# Designing a nanobody against a bacterial mRNA interferase

Target, a bacterial mRNA interferase: MINFPLRSEIWIVNWNPSRGSEQAGKRPALIIQNNIGNEKAATTIVAAISTPVKNYPMNVILEPPEGGLHERSMVKTSQILTISKERLEKRLGIISSEKMAEVNAAIKLSLDLT

Starting nanobody: QVQLQESGGGLVQAGGSLRLSCAASEHIDDILATGWFRQAPGKEREFVAAIIRFDGDTYYADSVKGRFTISRDNAKRTQYLQMSSLKPEDTAVYYCAATSDDRRYKEPEGVDYWGQGTQVTVSS

The two are predicted to dock like this:
């Protein structure tokens, strides 16, 4: 039985308490850390999920029910955060390999990687 | 500013059904729960039902469980309260509510946005 988050899963994350421009409340996020890190570390790495905005190449649109989402959403690869695994509250689901490939490309763009 | 607009209230016989709608004038990113409260004459505003924005969980007051169903259409920014098996004690003004604190959606004091209210009257 797997007891750690897996890359490409969407989880409800408890962002409280928050500081400054951090997200607040319980909101979805996409796990983007590799699974060695997800197993071994007390932390994971996520990309924020929010309401869609205009078409930016660093954003990936997810349509419900992808990843267990209930509304049209956007993965923001410009908002990558390391969080404690204790902030993870509920697994909503997992996105398709096709969508995860789009996210991977968007991360490379956001971080200027080849 | 967000405005919430209820519709669907009216007069119905006991045992009947009504469907309330609540449309939001715009999307608000910080809203984490939406729902319904009601207020009968001479009584405090009381919680009826809520839906949690991102996990989709629903909650109901004990007095309406099994008879009322909350739902939503996120594309239309609209939520619904399907009321069935209505009783005279369901007579009240029903208020749409939106809440940014997902721990305080059952409390009137925790609600950030209220609709104007729609009257539901159940005759025996």
């Amino acid at each position: 039985m797997i007891n750690f988050p897996l890359r490409s899963e969407i989880w409800i994350v408890n962002w409280n308490p928050s500081r400054g421009s951090e997200q607040a409340g319980k909101r979805p996020a996409l796990i983007i850390q590799n699974n060695i890190g997800n197993e071994k570390a007390a932390t994971t790495i996520v990309a924020a999920i929010s309401t869609p905005v205009k078409n930016y190449p660093m954003n990936v649109i997810l349509e419900p029910p992808e990843g267990g989402l209930h509304e049209r959403s956007m993965v923001k690869t410009s908002q990558i955060l390391t969080i404690s695994k204790e902030r993870l509250e509920k697994r909503l689901g997992i996105i398709s390999s096709e969508k995860m490939a789009e996210v991977n490309a968007a991360i490379k763009l956001s971080l200027d990687l080849t | 500013q967000v405005q919430l607009q209820e519709s669907g209230g009216g007069l119905v016989q006991a045992g009947g059904s009504l469907r309330l709608s609540c449309a939001a004038s715009e999307h608000i990113d910080d809203i984490l729960a939406t729902g319904w409260f009601r207020q009968a004459p001479g009584k405090e505003r009381e919680f009826v039902a809520a839906i949690i924005r991102f996990d989709g969980d629903t909650y109901y007051a004990d007095s309406v469980k099994g008879r009322f169903t909350i739902s939503r259409d996120n594309a239309k920014r609209t939520q619904y309260l399907q009321m069935s098996s209505l009783k005279p004690e369901d007579t009240a003004v029903y208020y749409c509510a939106a809440t940014s604190d997902d721990r305080r959606y059952k409390e009137p004091e925790g609600v950030d946005y209220w609709g104007q209210g729609t009257q539901v009257t159940v005759s025996s």

The site combined target strand residues, including Ile12, Lys26, Arg27, Pro28 and Lys90, with loops around Gly25, Thr51 and Glu71. The nanobody met it mainly through CDR1 and CDR2, with some help from CDR3 and the framework.

Every structure and binding outcome here was predicted, not measured. Numbering runs sequentially along each chain, without an antibody scheme. Residues belong to the nanobody unless marked as the target's.

## CDR1 and the target's Arg27 and Thr51

Round 1 changed Asp29 to Glu, Asp30 to Glu and Gly56 to Leu. Asp29 had hydrogen-bonded to target Arg27 and Thr51, while Asp30 grazed target Arg27 and Gly56 grazed target His70. The set was predicted to outperform the starting design and became the running best. Glu29 added a salt bridge to target Arg27 and more contact with target Thr51, and Leu56 packed on target His70. Glu30 stayed peripheral. Longer reach at 29 or 56 probably helped.

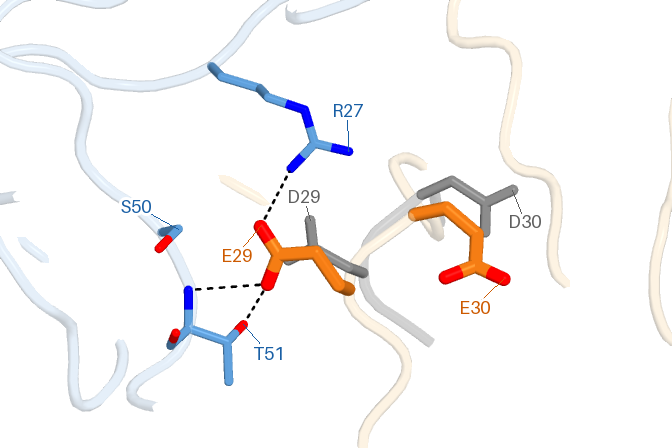
Asp29 to Glu and Asp30 to Glu near target Arg27, Ser50 and Thr51, with old side chains gray, new ones orange and target residues blue. Each close-up shows one of several predicted models, with close polar atoms joined by dashes; the text follows the consensus of the predictions, so the two can differ.

Round 2 tried Glu29 to Pro, Glu30 to Asp and Leu56 to Gly, replacing the salt-bridging glutamate, its peripheral neighbor and the leucine on target His70. This weakened predicted binding, and the running best stayed. Pro29 only brushed target Arg27, Asp30 had no steady partner, and Gly56 hardly reached target His70. Losing polar contacts and packing together may explain it, so proline alone could not be blamed.

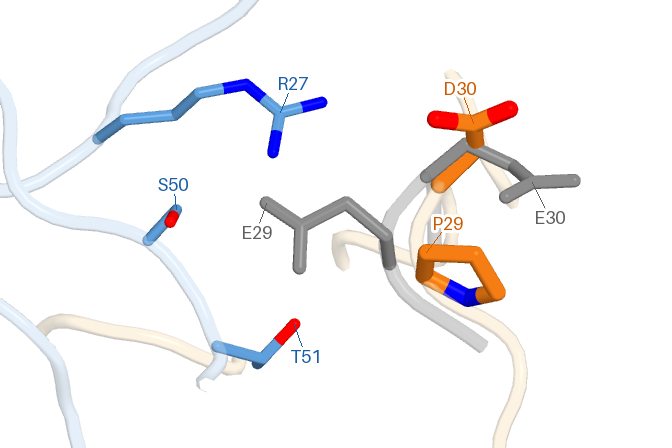
Glu29 to Pro and Glu30 to Asp near target Arg27, Ser50 and Thr51.

Round 3 changed His27, which skimmed target Glu71, to Asn, and Leu56, on target His70, to Met. The predicted effect was favorable, and both were kept. Asn27 made no steady contact, and Met56 still packed on target His70. Arg53 also no longer sat close to the like charge of target Arg27. That relief may have helped, but the contacts offered no clear explanation.

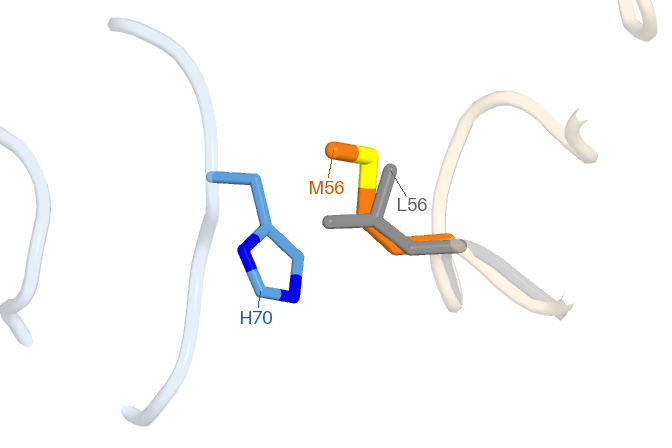
Leu56 to Met beside target His70.

## CDR2 between the target's Pro28, Glu71 and Lys90

Round 4 tried Arg53 to Lys and Asp55 to Ser. Arg53 had hydrogen-bonded to target Thr51 and salt-bridged to target Glu71, and Asp55 had rested on target Lys90. The pair was predicted to fall far short of the running best and was dropped. No reliable pose emerged. Since lysine kept the positive charge, arginine's shape or Asp55's acid may have mattered.

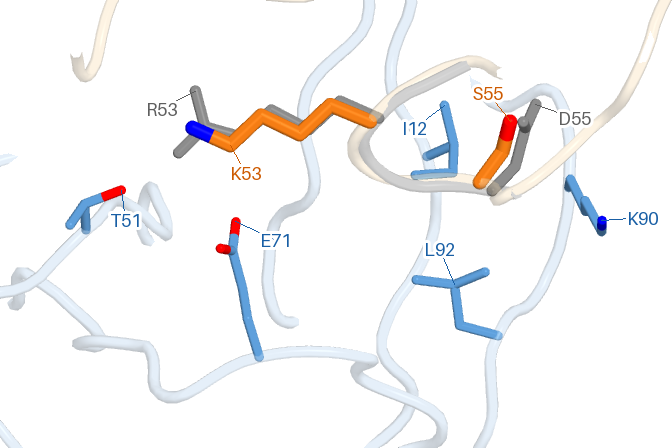
Asp55 to Ser and Arg53 to Lys, with target Ile12, Thr51, Glu71 and Lys90.

Round 5 changed Leu32 to Ile, Arg53 to Pro and Phe54 to Leu. Leu32 had packed on target Gly25 and Arg27, Arg53 had held target Thr51 and Glu71, and Phe54 had covered target Arg27 and Pro28. Predicted binding weakened sharply, and the set was discarded. The model could not place this variant with confidence. Removing a charge and an aromatic ring while constraining the loop was plausibly too disruptive.

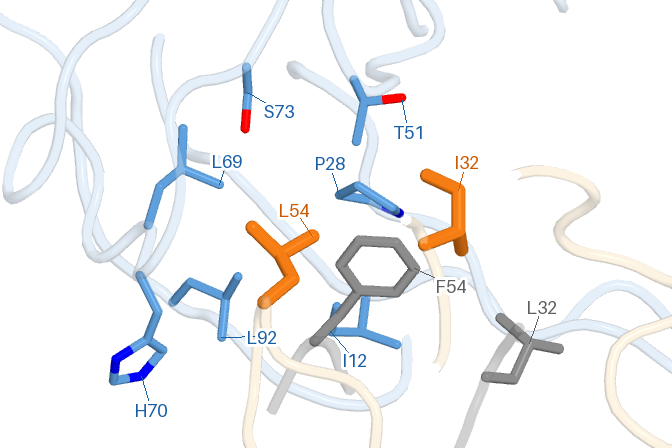
Phe54 to Leu and Leu32 to Ile, with target Ile12, Pro28, Thr51 and Leu69.

Round 6 combined Asn27 to Asp, Glu29 to Pro and Phe54 to Trp. Asn27 had lacked a steady partner, Glu29 had engaged target Arg27, Ser50 and Thr51, and Phe54 had lain on target Arg27 and Pro28. The computed effect on binding was favorable, making this the running best. Trp54 kept the old packing and extended it to target Ser50, Thr51, Leu69 and Glu71. Asp27 hydrogen-bonded to target Thr51, despite the nearby negative charge of target Glu71, and Pro29 retained a backbone hydrogen bond to target Arg27. The larger indole and Asp27 probably made up for Glu29's lost contacts, support that proline had lacked in round 2.

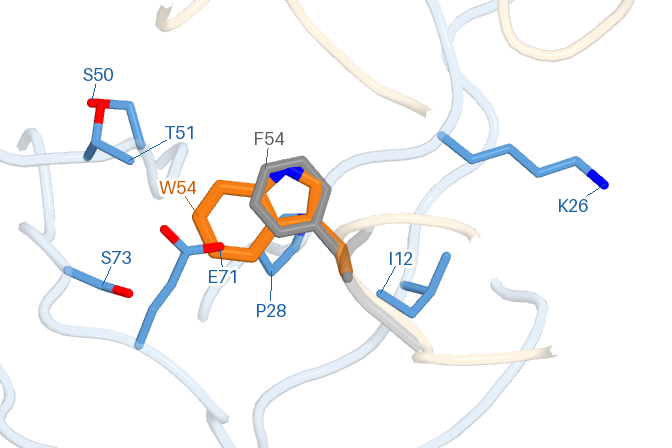
Phe54 to Trp among target Pro28, Ser50, Thr51 and Glu71.

Round 7 tried Asp55 to Asn and Arg103 to Pro. Asp55 had packed on target Ile12 and made a backbone hydrogen bond with target Lys90, and Arg103 had leaned on target Asn16. The variant badly underperformed the running best in the prediction and was rejected. It had no dependable pose. Losing an acid near a lysine or stiffening CDR3 could each have been responsible.

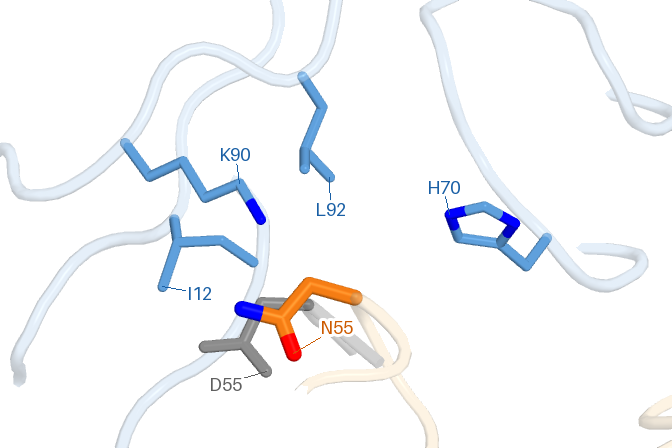
Asp55 to Asn, laid onto the earlier design's pose, near target Ile12 and Lys90.

Round 8 changed Pro29 to Gln, Arg53 to Lys and Asp55 to Trp. The old residues had contacted target Arg27, target Glu71, and target Ile12 and Lys90, respectively. Modelled binding became much weaker, and none was kept. Gln29 hydrogen-bonded to target Thr51 and Pro52, Lys53 kept the salt bridge, and Trp55 packed on target Ile12, Lys26 and Lys90. However, Asp27 lost target Thr51, Trp54 lost target Glu71, and the backbone bonds at 29 and 55 disappeared. The new contacts apparently displaced more useful ones.

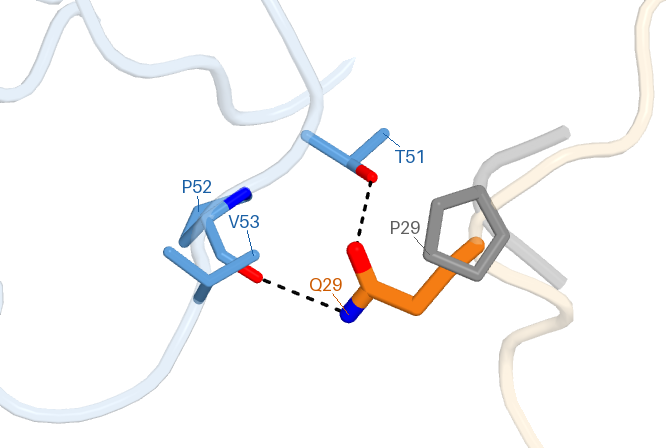
Pro29 to Gln beside target Thr51, Pro52 and Val53.

## The rim near the target's Thr51, Lys90 and Asn16

Round 9 tried Asp27 to Leu, Glu30 to Gln and Asp57 to Arg. Asp27 had hydrogen-bonded to target Thr51, Glu30 had grazed target Arg27, and Asp57 had salt-bridged to target Lys90. The predicted effect was unfavorable, so the running best stood. Leu27 packed on target Thr51 without the hydrogen bond, Gln30 stayed marginal, and Arg57 faced the positive charges of target Lys26 and Lys90. That repulsion was a likely cost, along with reduced packing by Leu32 and Trp54.

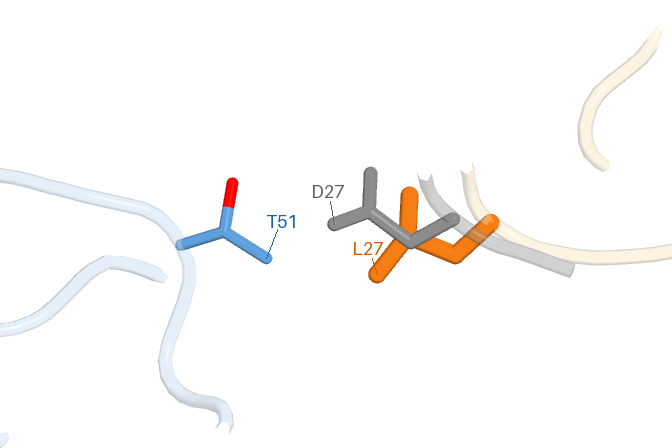
Asp27 to Leu beside target Thr51.

Round 10 changed Glu30 to Trp, Trp54 to Phe and Arg103 to Gln. Glu30 had been peripheral, Trp54 had spanned the patch from target Arg27 to Glu71, and Arg103 had touched target Asn16. The set was predicted to trail the running best by a wide margin and was dropped. Phe54 covered only target Arg27 and Pro28, Trp30 added little, Gln103 had no steady contact, and Asp27 lost target Thr51. The smaller ring probably contributed, especially with Glu29 no longer there to compensate.

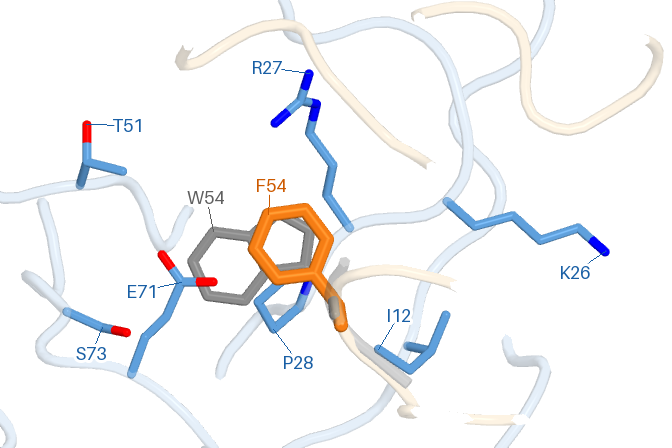
Trp54 to Phe, with target Arg27, Pro28, Thr51 and Glu71.

## Contacts around the target's Lys26 and Glu71

Round 11 tried Asp27 to Lys, Arg53 to Ser and Asp102 to Tyr. These had bonded to target Thr51, target Glu71 and the backbone of target Lys26, respectively. Expected binding dropped steeply, and the running best stayed. No trustworthy pose was found, perhaps because polar anchors in every CDR changed at once.

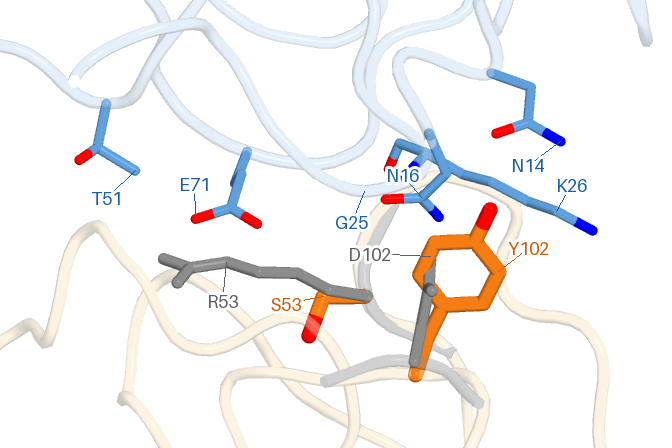
Asp102 to Tyr and Arg53 to Ser, laid onto the earlier design's pose, with target Lys26, Thr51 and Glu71.

Round 12 changed Leu32 to Tyr, Asp102 to Asn and Arg103 to Ser. Leu32 had packed on target Gly25 and Arg27, Asp102 had bonded to the backbone of target Lys26, and Arg103 had touched target Asn16. The predicted effect was strongly unfavorable, and the set was discarded. Tyr32 packed on target Lys26 instead, Asn102 packed on target Gly25 and Lys26 without the hydrogen bond, and Ser103 found no steady partner. Trp54 also lost target Leu69. General packing seemed a poor substitute for the earlier fit.

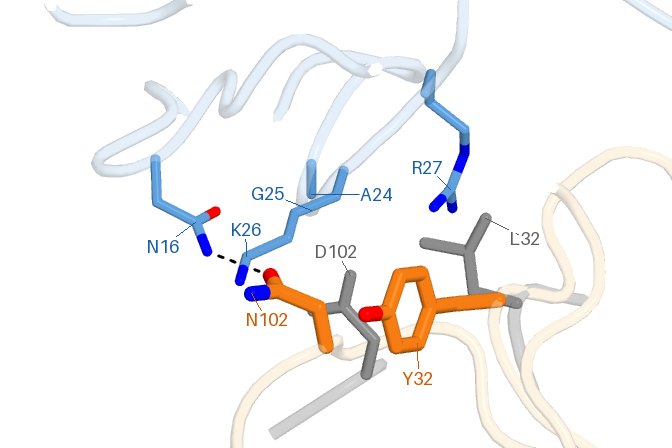
Asp102 to Asn and Leu32 to Tyr near target Gly25, Lys26 and Arg27.

Round 13 tried Asp27 to Thr, Leu32 to Gly and Arg53 to Tyr, replacing residues that had held target Thr51, target Gly25 and Arg27, and target Glu71. The variant underperformed the running best in the model and was not kept. Thr27 only packed on target Thr51, Gly32 skimmed target Ala24, and Tyr53 hydrogen-bonded to target Glu71. The pose shifted, giving CDR1 new contacts while Trp54 lost target Leu69 and Glu71. Without the leucine and the salt bridge, the nanobody may have been less firmly positioned.

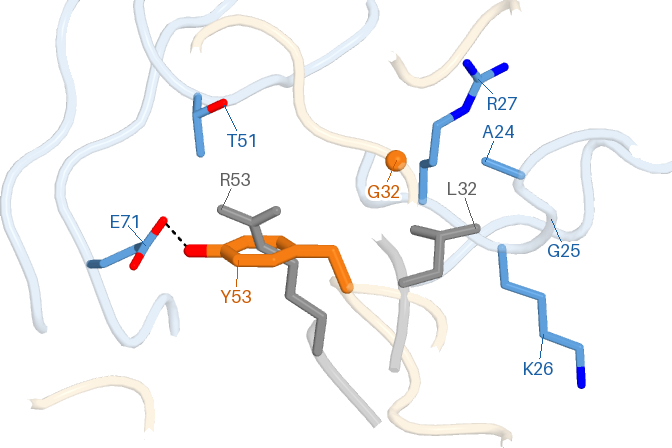
Arg53 to Tyr and Leu32 to Gly, with target Ala24, Gly25, Arg27, Thr51 and Glu71.

## CDR2 packing and its neighbors

Round 14 changed Trp54 to Phe, Asp55 to Leu and Asp102 to Asn. Trp54 had covered its broad patch, Asp55 had contacted target Ile12 and Lys90, and Asp102 had bonded to target Lys26. Predicted binding was greatly weakened, leaving the running best in place. Phe54 again reached only target Arg27 and Pro28, Leu55 packed without the backbone bond, and Asn102 hardly met target Lys26. Asp57 also lost its salt bridge. Reduced packing and lost polar contacts probably compounded each other.

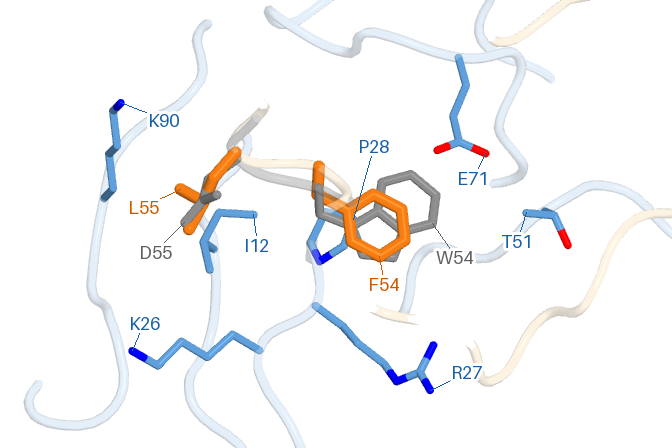
Trp54 to Phe and Asp55 to Leu, with target Ile12, Arg27, Pro28 and Lys90.

Round 15 tried Trp54 to Tyr and Met56 to Gly, replacing the broadly packed indole and the side chain on target His70. The computed effect on binding was very unfavorable, and both were rejected. Tyr54 covered only what phenylalanine had, and Gly56 scarcely reached target His70. Both changes reduced packing, the likeliest cause.

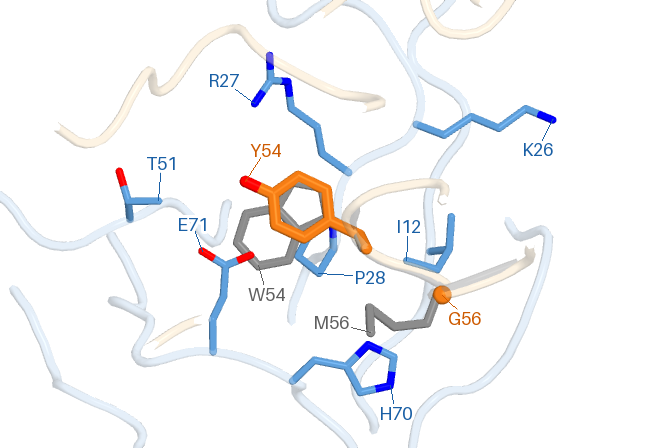
Trp54 to Tyr and Met56 to Gly, with target Arg27, Pro28, His70 and Glu71.

Round 16 changed Leu32 to Glu, Arg53 to Leu and Arg103 to Tyr. The originals had contacted target Gly25 and Arg27, target Glu71, and target Asn16, respectively. The set was predicted to do far worse than the running best and was dropped. Its placement was too uncertain to interpret, though charging a packing position and removing a salt-bridge partner were plausible costs.

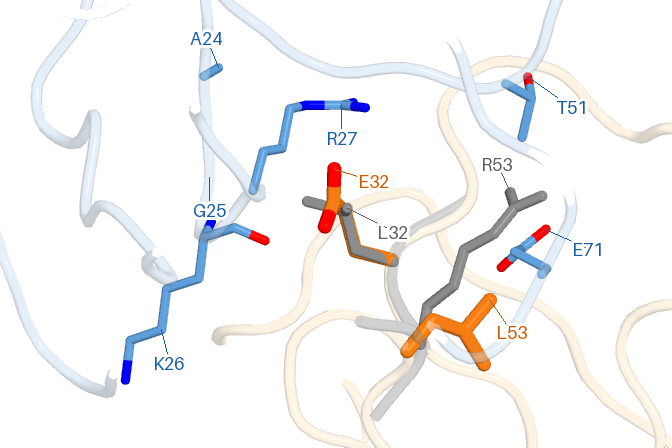
Leu32 to Glu and Arg53 to Leu, laid onto the earlier design's pose, with target Gly25, Arg27 and Glu71.

## What this target wants

The best design came from round 6: QVQLQESGGGLVQAGGSLRLSCAASEDIPEILATGWFRQAPGKEREFVAAIIRWDMDTYYADSVKGRFTISRDNAKRTQYLQMSSLKPEDTAVYYCAATSDDRRYKEPEGVDYWGQGTQVTVSS

It carried His27 to Asp, Asp29 to Pro, Asp30 to Glu, Phe54 to Trp and Gly56 to Met. Its interface was modelled confidently, and it was predicted to bind far better than the start.

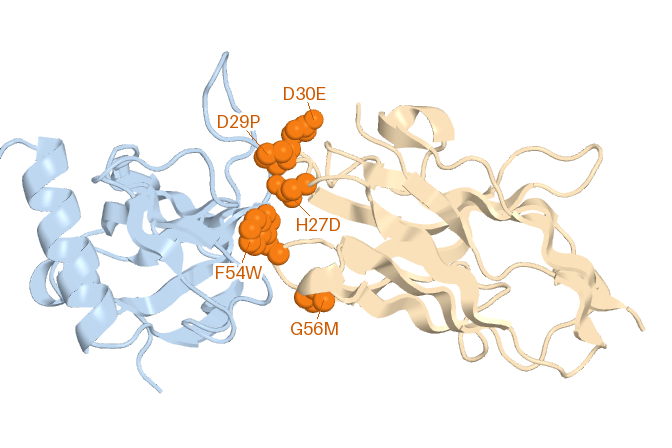
The final complex, with the target pale blue, the nanobody pale orange and side chains that differ from the start as orange spheres.

No mutation was tested alone, so these preferences remained inferences. The predictions favored a CDR2-centered interface: a large indole at 54 reaching from target Arg27 and Pro28 to Leu69 and Glu71, arginine at 53 against target Glu71, and a hydrophobic side chain at 56 on target His70. They favored aspartates at 55 and 57 near target Lys90 and at 102 by target Lys26, with Leu32 on target Gly25 and Arg27 and Arg103 on target Asn16. Asp27 supplied a hydrogen bond to target Thr51, and Pro29 was favored only alongside Asp27 and Trp54. Position 30 contributed little contact.

The predictions argued against smaller rings at 54 in this setting, glycine at 32 or 56, positive charge at 57, and replacing Arg53 or the aspartates facing the target's lysines.